The binder covers a largely nonpolar surface on an Sm domain-containing protein from the TACK group of archaea, spanning a short helix near the N-terminus, an exposed strand and the C-terminal tail.

Target sequence: MKITPIKLLGRAVNTKITVKLKSGDEYTGILEKCDVNMNLIIVDAEEVNNGTTIAKYGRIFIRGNNILYVKLDSTQVIWT

Starting minibinder, 82 residues: QIVIEKDDYAIFLEKLDDGRILVLVMFKDEDDEDEEFVIPVIPEGDDIDESMEGFKDVLSDEILEVVKEALKEFIEELKEEQ

All structures and binding effects described here come from computer prediction, not from experiments. Substitutions always refer to the binder.

## Candidate 1

Q: What does M26Y do in the binder's third strand?

A: Predicted affinity is lower. Tyrosine meets target Trp79 as methionine does, but backbone hydrogen bonds to target Leu72 and Ser74 disappear, along with a salt bridge to target Lys71. The rigid ring may displace the neighboring binder loop.

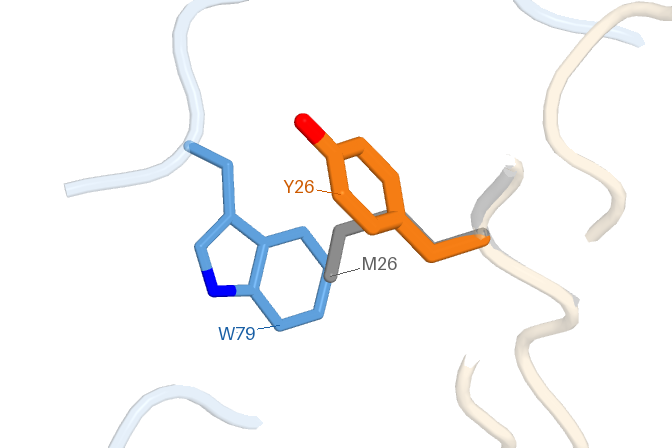
M26Y beside target Trp79, with the old side chain gray, the new one orange and target residues blue. Each close-up shows one of several predicted models, with close polar atoms joined by dashes; some don't hold up in repeat predictions, and the text doesn't count them.

## Candidate 2

Q: How does L22F, on the same strand, fare?

A: It underperforms badly in silico. Both side chains lie against target Pro5, Ile6 and Met38, but binder Glu14 now loses its hydrogen bond to the target's Ile6 backbone. This nonpolar patch probably lacks room for a ring.

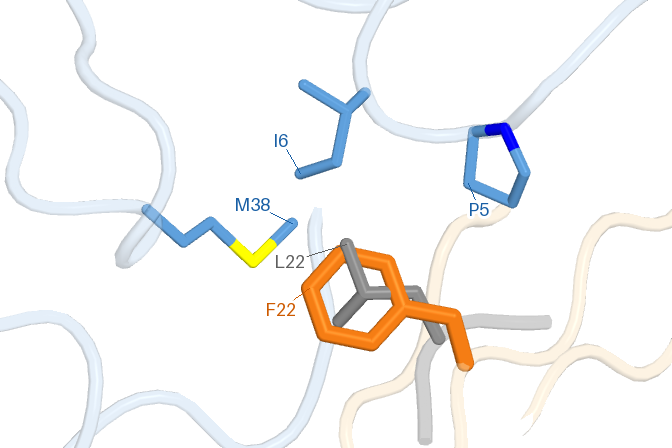
L22F with target Pro5, Ile6 and Met38.

## Candidate 3

Q: And L24W, further along that strand?

A: This is computed to be unfavorable. Tryptophan keeps leucine's contacts with target Pro5 and Leu8 and adds Ile3, but the binder shifts and its Met26 leaves target Trp79. The extra bulk seems to disturb the fit.

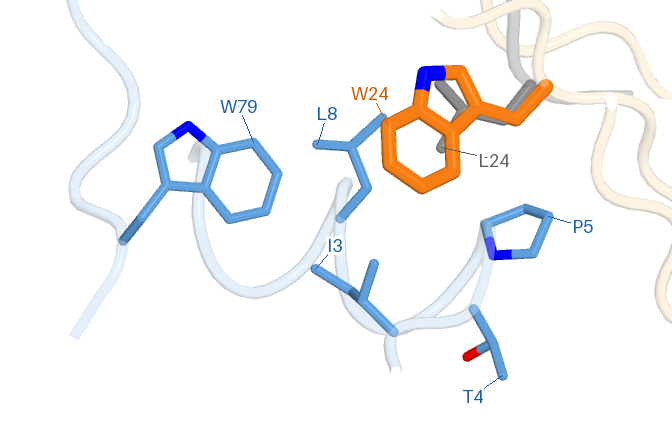
L24W with target Ile3, Thr4, Pro5, Leu8 and Trp79.

## Candidate 4

Q: What follows from combining F12V and E14Q, in the second strand, with F37P in a loop?

A: Predicted affinity is higher, and this becomes the current lead. Binder position 12 trades target Ile3 for Pro5, while Gln14 retains the hydrogen bond to the target's Ile6 backbone. Pro37 touches less of the target than phenylalanine but preserves the backbone bond with target Leu72. Proline may stiffen the loop, though no substitution can be credited individually.

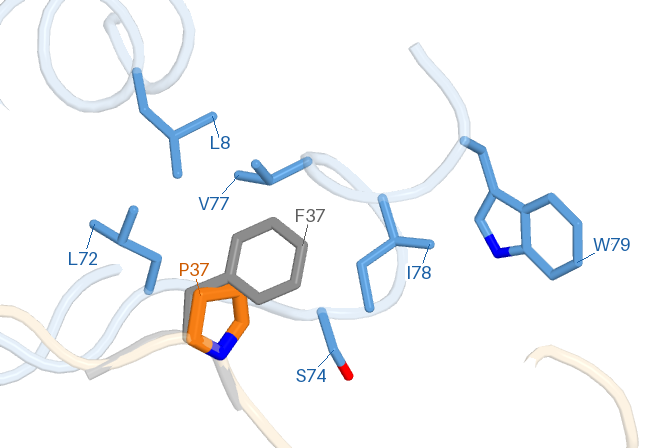
F37P with target Leu8, Leu72, Ser74, Val77, Ile78 and Trp79.

## Candidate 5

Q: What about A10R in the second strand?

A: It outperforms the current lead in silico and is carried forward. Alanine has no stable partner, whereas arginine reaches target Lys2 and Trp79 and hydrogen-bonds to the backbone of target Thr80. Binder Lys28 also meets that tryptophan. These gains apparently outweigh the nearby positive charge of target Lys2.

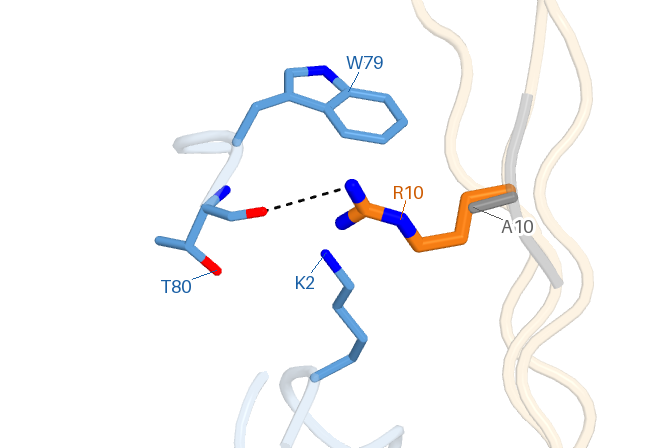
A10R with target Lys2, Trp79 and Thr80.

## Candidate 6

Q: Does L16I, also in the second strand, make a difference?

A: Yes, predicted affinity is lower. The side chain exchanges target Ile6 for Asn37, and binder Arg10 and Lys28 both lose target Trp79. Giving up a nonpolar partner for a polar one may contribute.

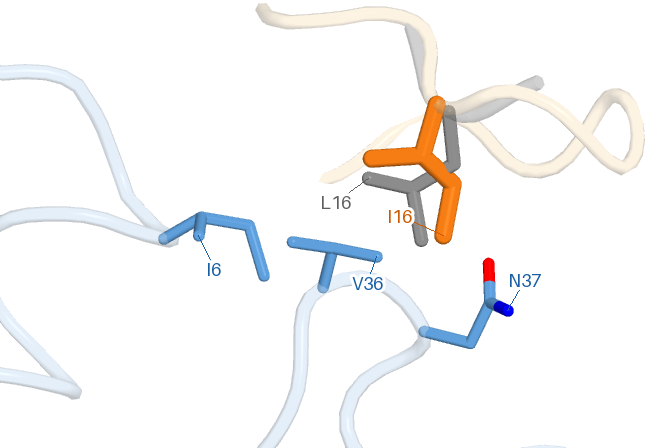
L16I with target Ile6, Val36 and Asn37.

## Candidate 7

Q: What happens with the loop substitution E36A?

A: It is computed to be favorable and joins the current lead. Glutamate forms a salt bridge with target Lys71 and touches Leu72; alanine simply rests against target Lys71 and Ser74. An exposed salt bridge can be worth little in water, and the smaller residue may let the loop settle.

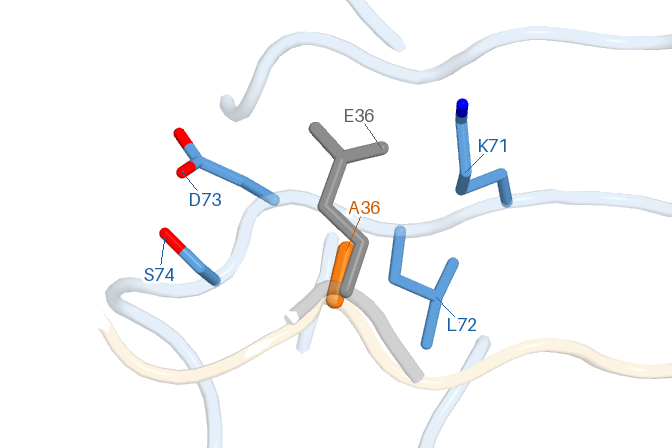
E36A with target Lys71, Leu72, Asp73 and Ser74.

## Candidate 8

Q: How does E30Q, earlier in that loop, compare?

A: Predicted affinity is essentially unchanged, so the current lead stays. Glutamate only grazes target Trp79, while glutamine contacts target Val77. Charge here appears to matter little.

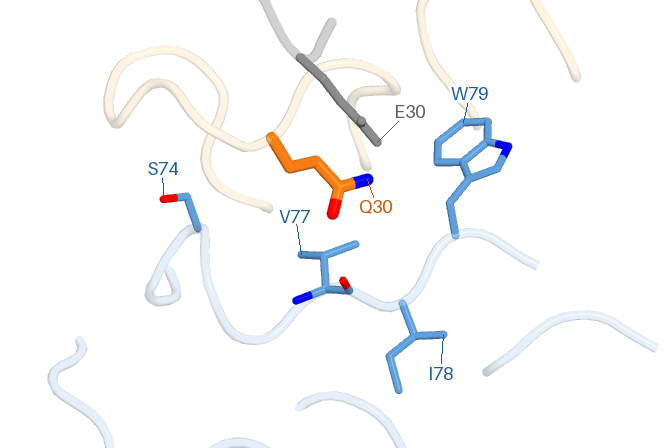
E30Q with target Ser74, Val77, Ile78 and Trp79, the old binder superimposed on the new pose.

## Candidate 9

Q: What comes of D8N and D17P in loops, plus F55Y in the first helix?

A: The trio is computed to be strongly unfavorable. Binder position 8 stays unengaged, and Pro17 just brushes target Val36 and Asn37. Tyr55 keeps phenylalanine's contacts with target Leu68 and Tyr69, adding a hydrogen bond to that leucine's backbone. These contacts do not explain the drop.

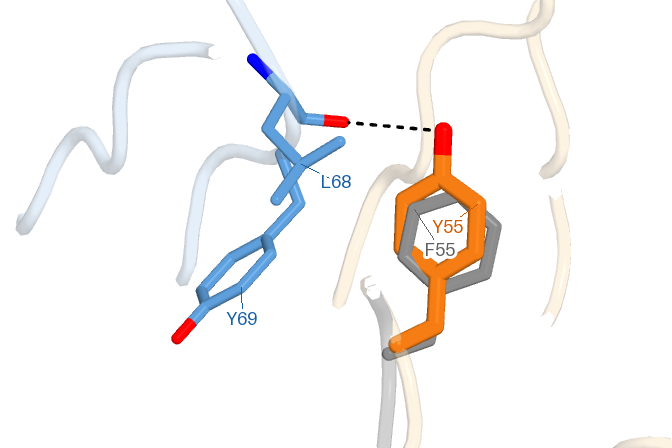
F55Y with target Leu68 and Tyr69.

## Candidate 10

Q: Suppose L16I and D17P accompany G54K in the first helix?

A: The candidate is level with the current lead in silico and is not adopted. Binder Ile16 now touches both target Ile6 and Asn37, Pro17 meets target Val36 and Asn37, and Lys54 reaches target Leu68, which glycine only skims. Retaining target Ile6 may be why isoleucine is tolerated here, but its companions confound the comparison.

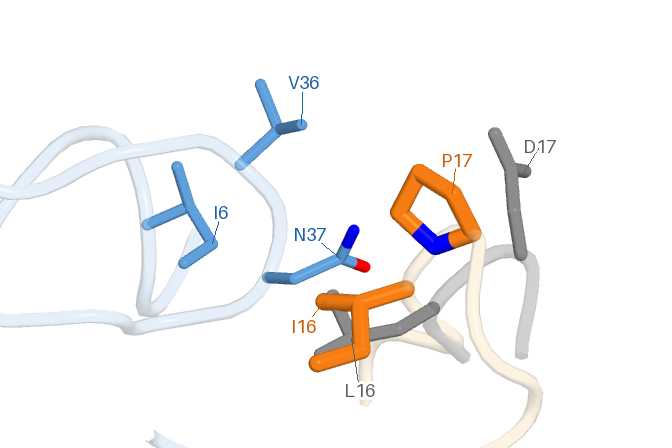
L16I and D17P with target Ile6, Val36 and Asn37.

## Candidate 11

Q: What is the effect of the loop substitution E35L?

A: Predicted affinity is lower. Glutamate lightly touches target Ser74 and Val77, and leucine only the serine. Leucine may be left exposed to water, although such faint contacts explain little.

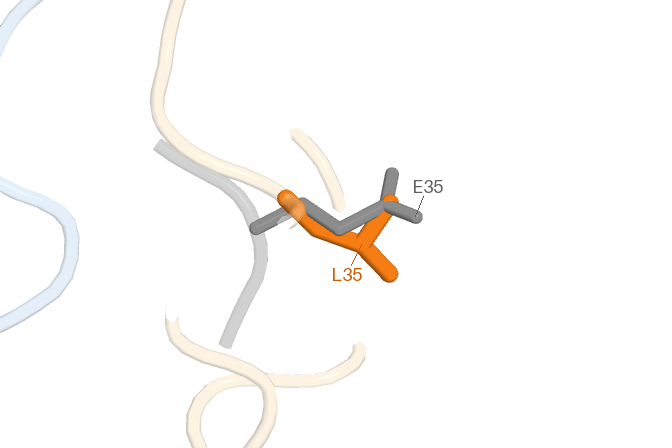
E35L, with no target residue close enough to be drawn.

## Candidate 12

Q: How do the strand substitutions R10S and L24R fare alongside P43N in a loop?

A: Predicted affinity is much lower. Binder Ser10 loses arginine's contacts with target Lys2 and Trp79. Arg24 hydrogen-bonds to the target's Ile3 backbone but brings charge against nonpolar target Pro5 and Leu8. Position 43 remains peripheral, near target Lys22. Either strand substitution could plausibly be costly.

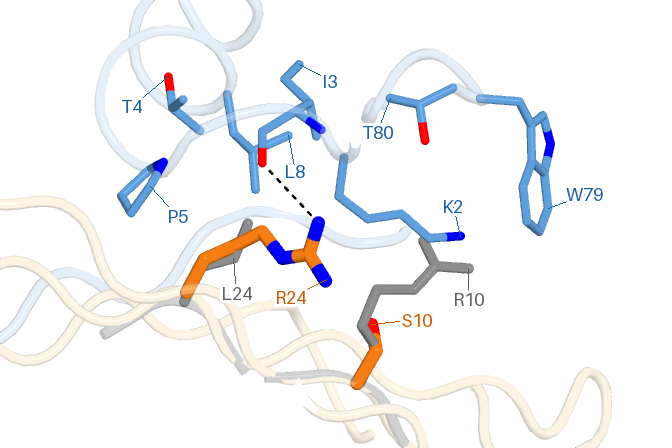
L24R and R10S with target Lys2, Ile3, Thr4, Pro5, Leu8, Trp79 and Thr80.

## Candidate 13

Q: What about E5D in the first strand, with R20W and L24H in the third?

A: They underperform severely in silico, and the binder cannot be placed reliably, so new contacts are unknown. In the current lead, Glu5 merely grazes target Lys2, Arg20 hydrogen-bonds to the backbone at target Asn37 and Gly64, and Leu24 covers target Pro5 and Leu8. Losing the latter two roles is a plausible cause.

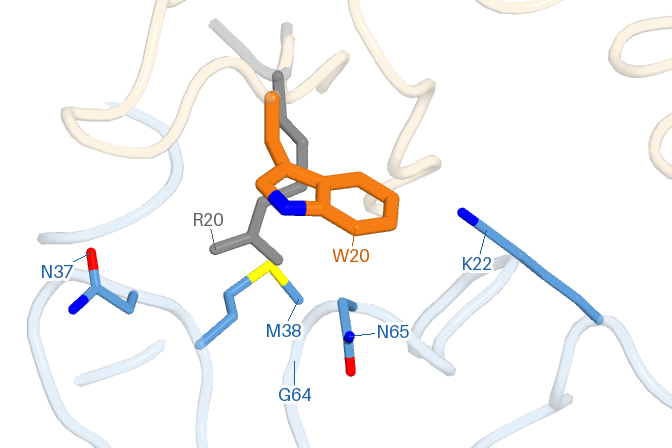
R20W with target Lys22, Asn37, Met38, Gly64 and Asn65.

## Candidate 14

Q: What does L16A do in the second strand?

A: It is computed to be highly unfavorable. Alanine loses leucine's contact with target Ile6, and binder Gln14 loses its hydrogen bond to the same residue. As with isoleucine alone, leaving target Ile6 accompanies a decline, suggesting that position 16 needs nonpolar reach.

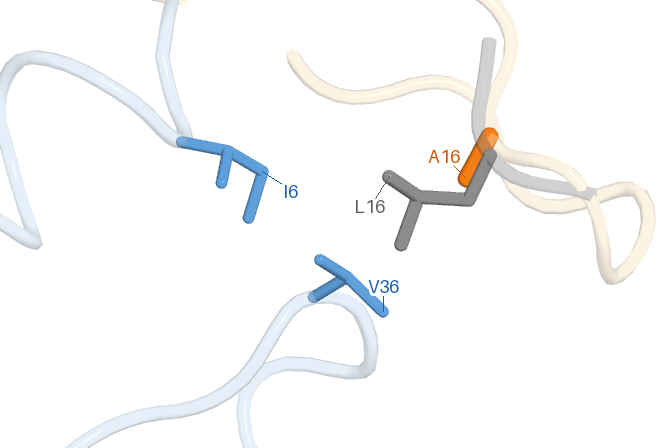
L16A with target Ile6 and Val36.

## Candidate 15

Q: How does P40L in the fourth strand compare?

A: It is computed to be roughly neutral and is not kept. Proline and leucine both just skim target Leu68 and Tyr69, so this side chain probably contributes little.

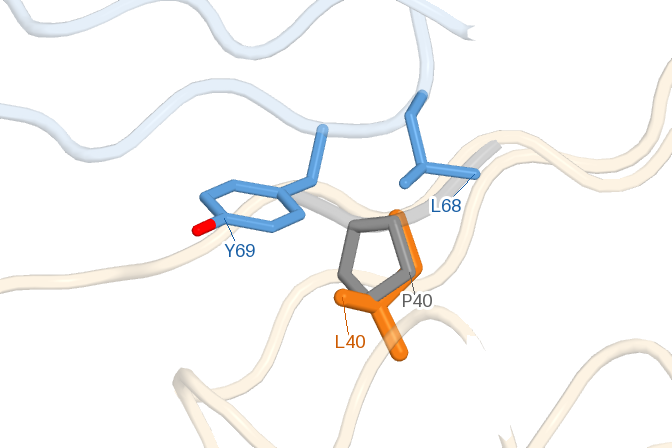
P40L with target Leu68 and Tyr69.

## Candidate 16

Q: What results from F27W in the third strand?

A: It underperforms in silico. Phenylalanine brushes target Val77 and Trp79, and tryptophan only the latter. Binder Arg10 loses target Trp79 and binder Gln1 loses target Lys2, so the larger ring may act indirectly.

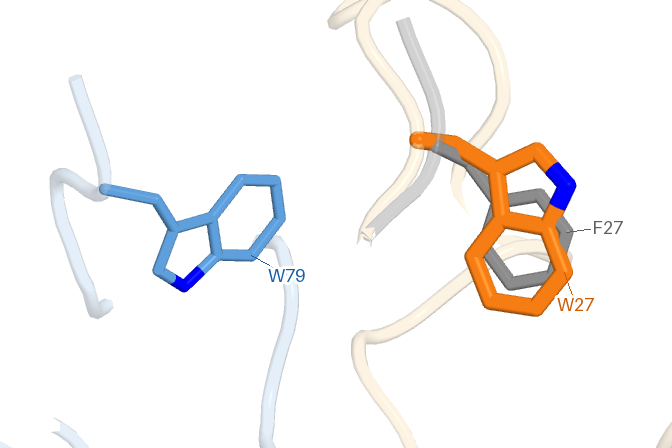
F27W beside target Trp79.

## What the target wants

The best design is candidate 7, carrying A10R, F12V, E14Q, E36A and F37P. Its predicted affinity is much higher than the starting design's, and its interface is modelled with confidence.

Final sequence: QIVIEKDDYRIVLQKLDDGRILVLVMFKDEDDEDEAPVIPVIPEGDDIDESMEGFKDVLSDEILEVVKEALKEFIEELKEEQ

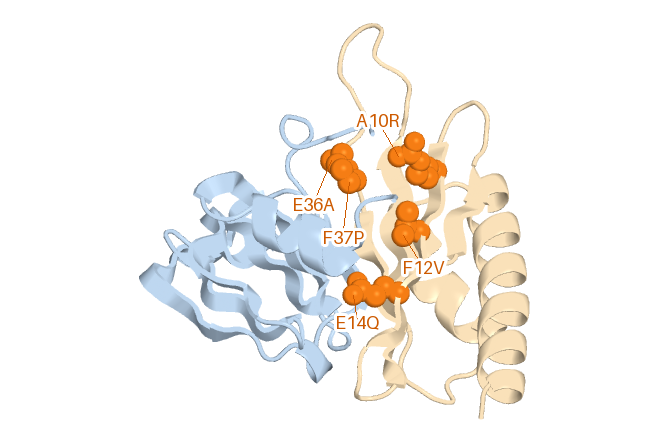
The final complex, with the target pale blue, the binder pale orange and side chains that differ from the start as orange spheres.

The predictions favor a binder whose backbone pairs with target Leu72, Val70 and Leu68, here through Pro37, Ile39 and Val41. Beside this, they favor leucines at binder positions 16, 22 and 24, covering target Pro5, Ile6, Leu8 and Met38. Binder Met26 and the long Arg10 engage target Trp79, while a small alanine suits position 36.

Binder Gln14 and Arg20 supply hydrogen bonds to the target backbone, Phe55 covers target Leu68 and Tyr69, and Asp57 pairs with target Lys20, though none is tested alone.

The predictions argue against rings at binder positions 22, 24 and 26, tryptophan at 27, alanine at 16 and leucine at 35. Polar residues at 24 also look risky, on evidence from combined substitutions only.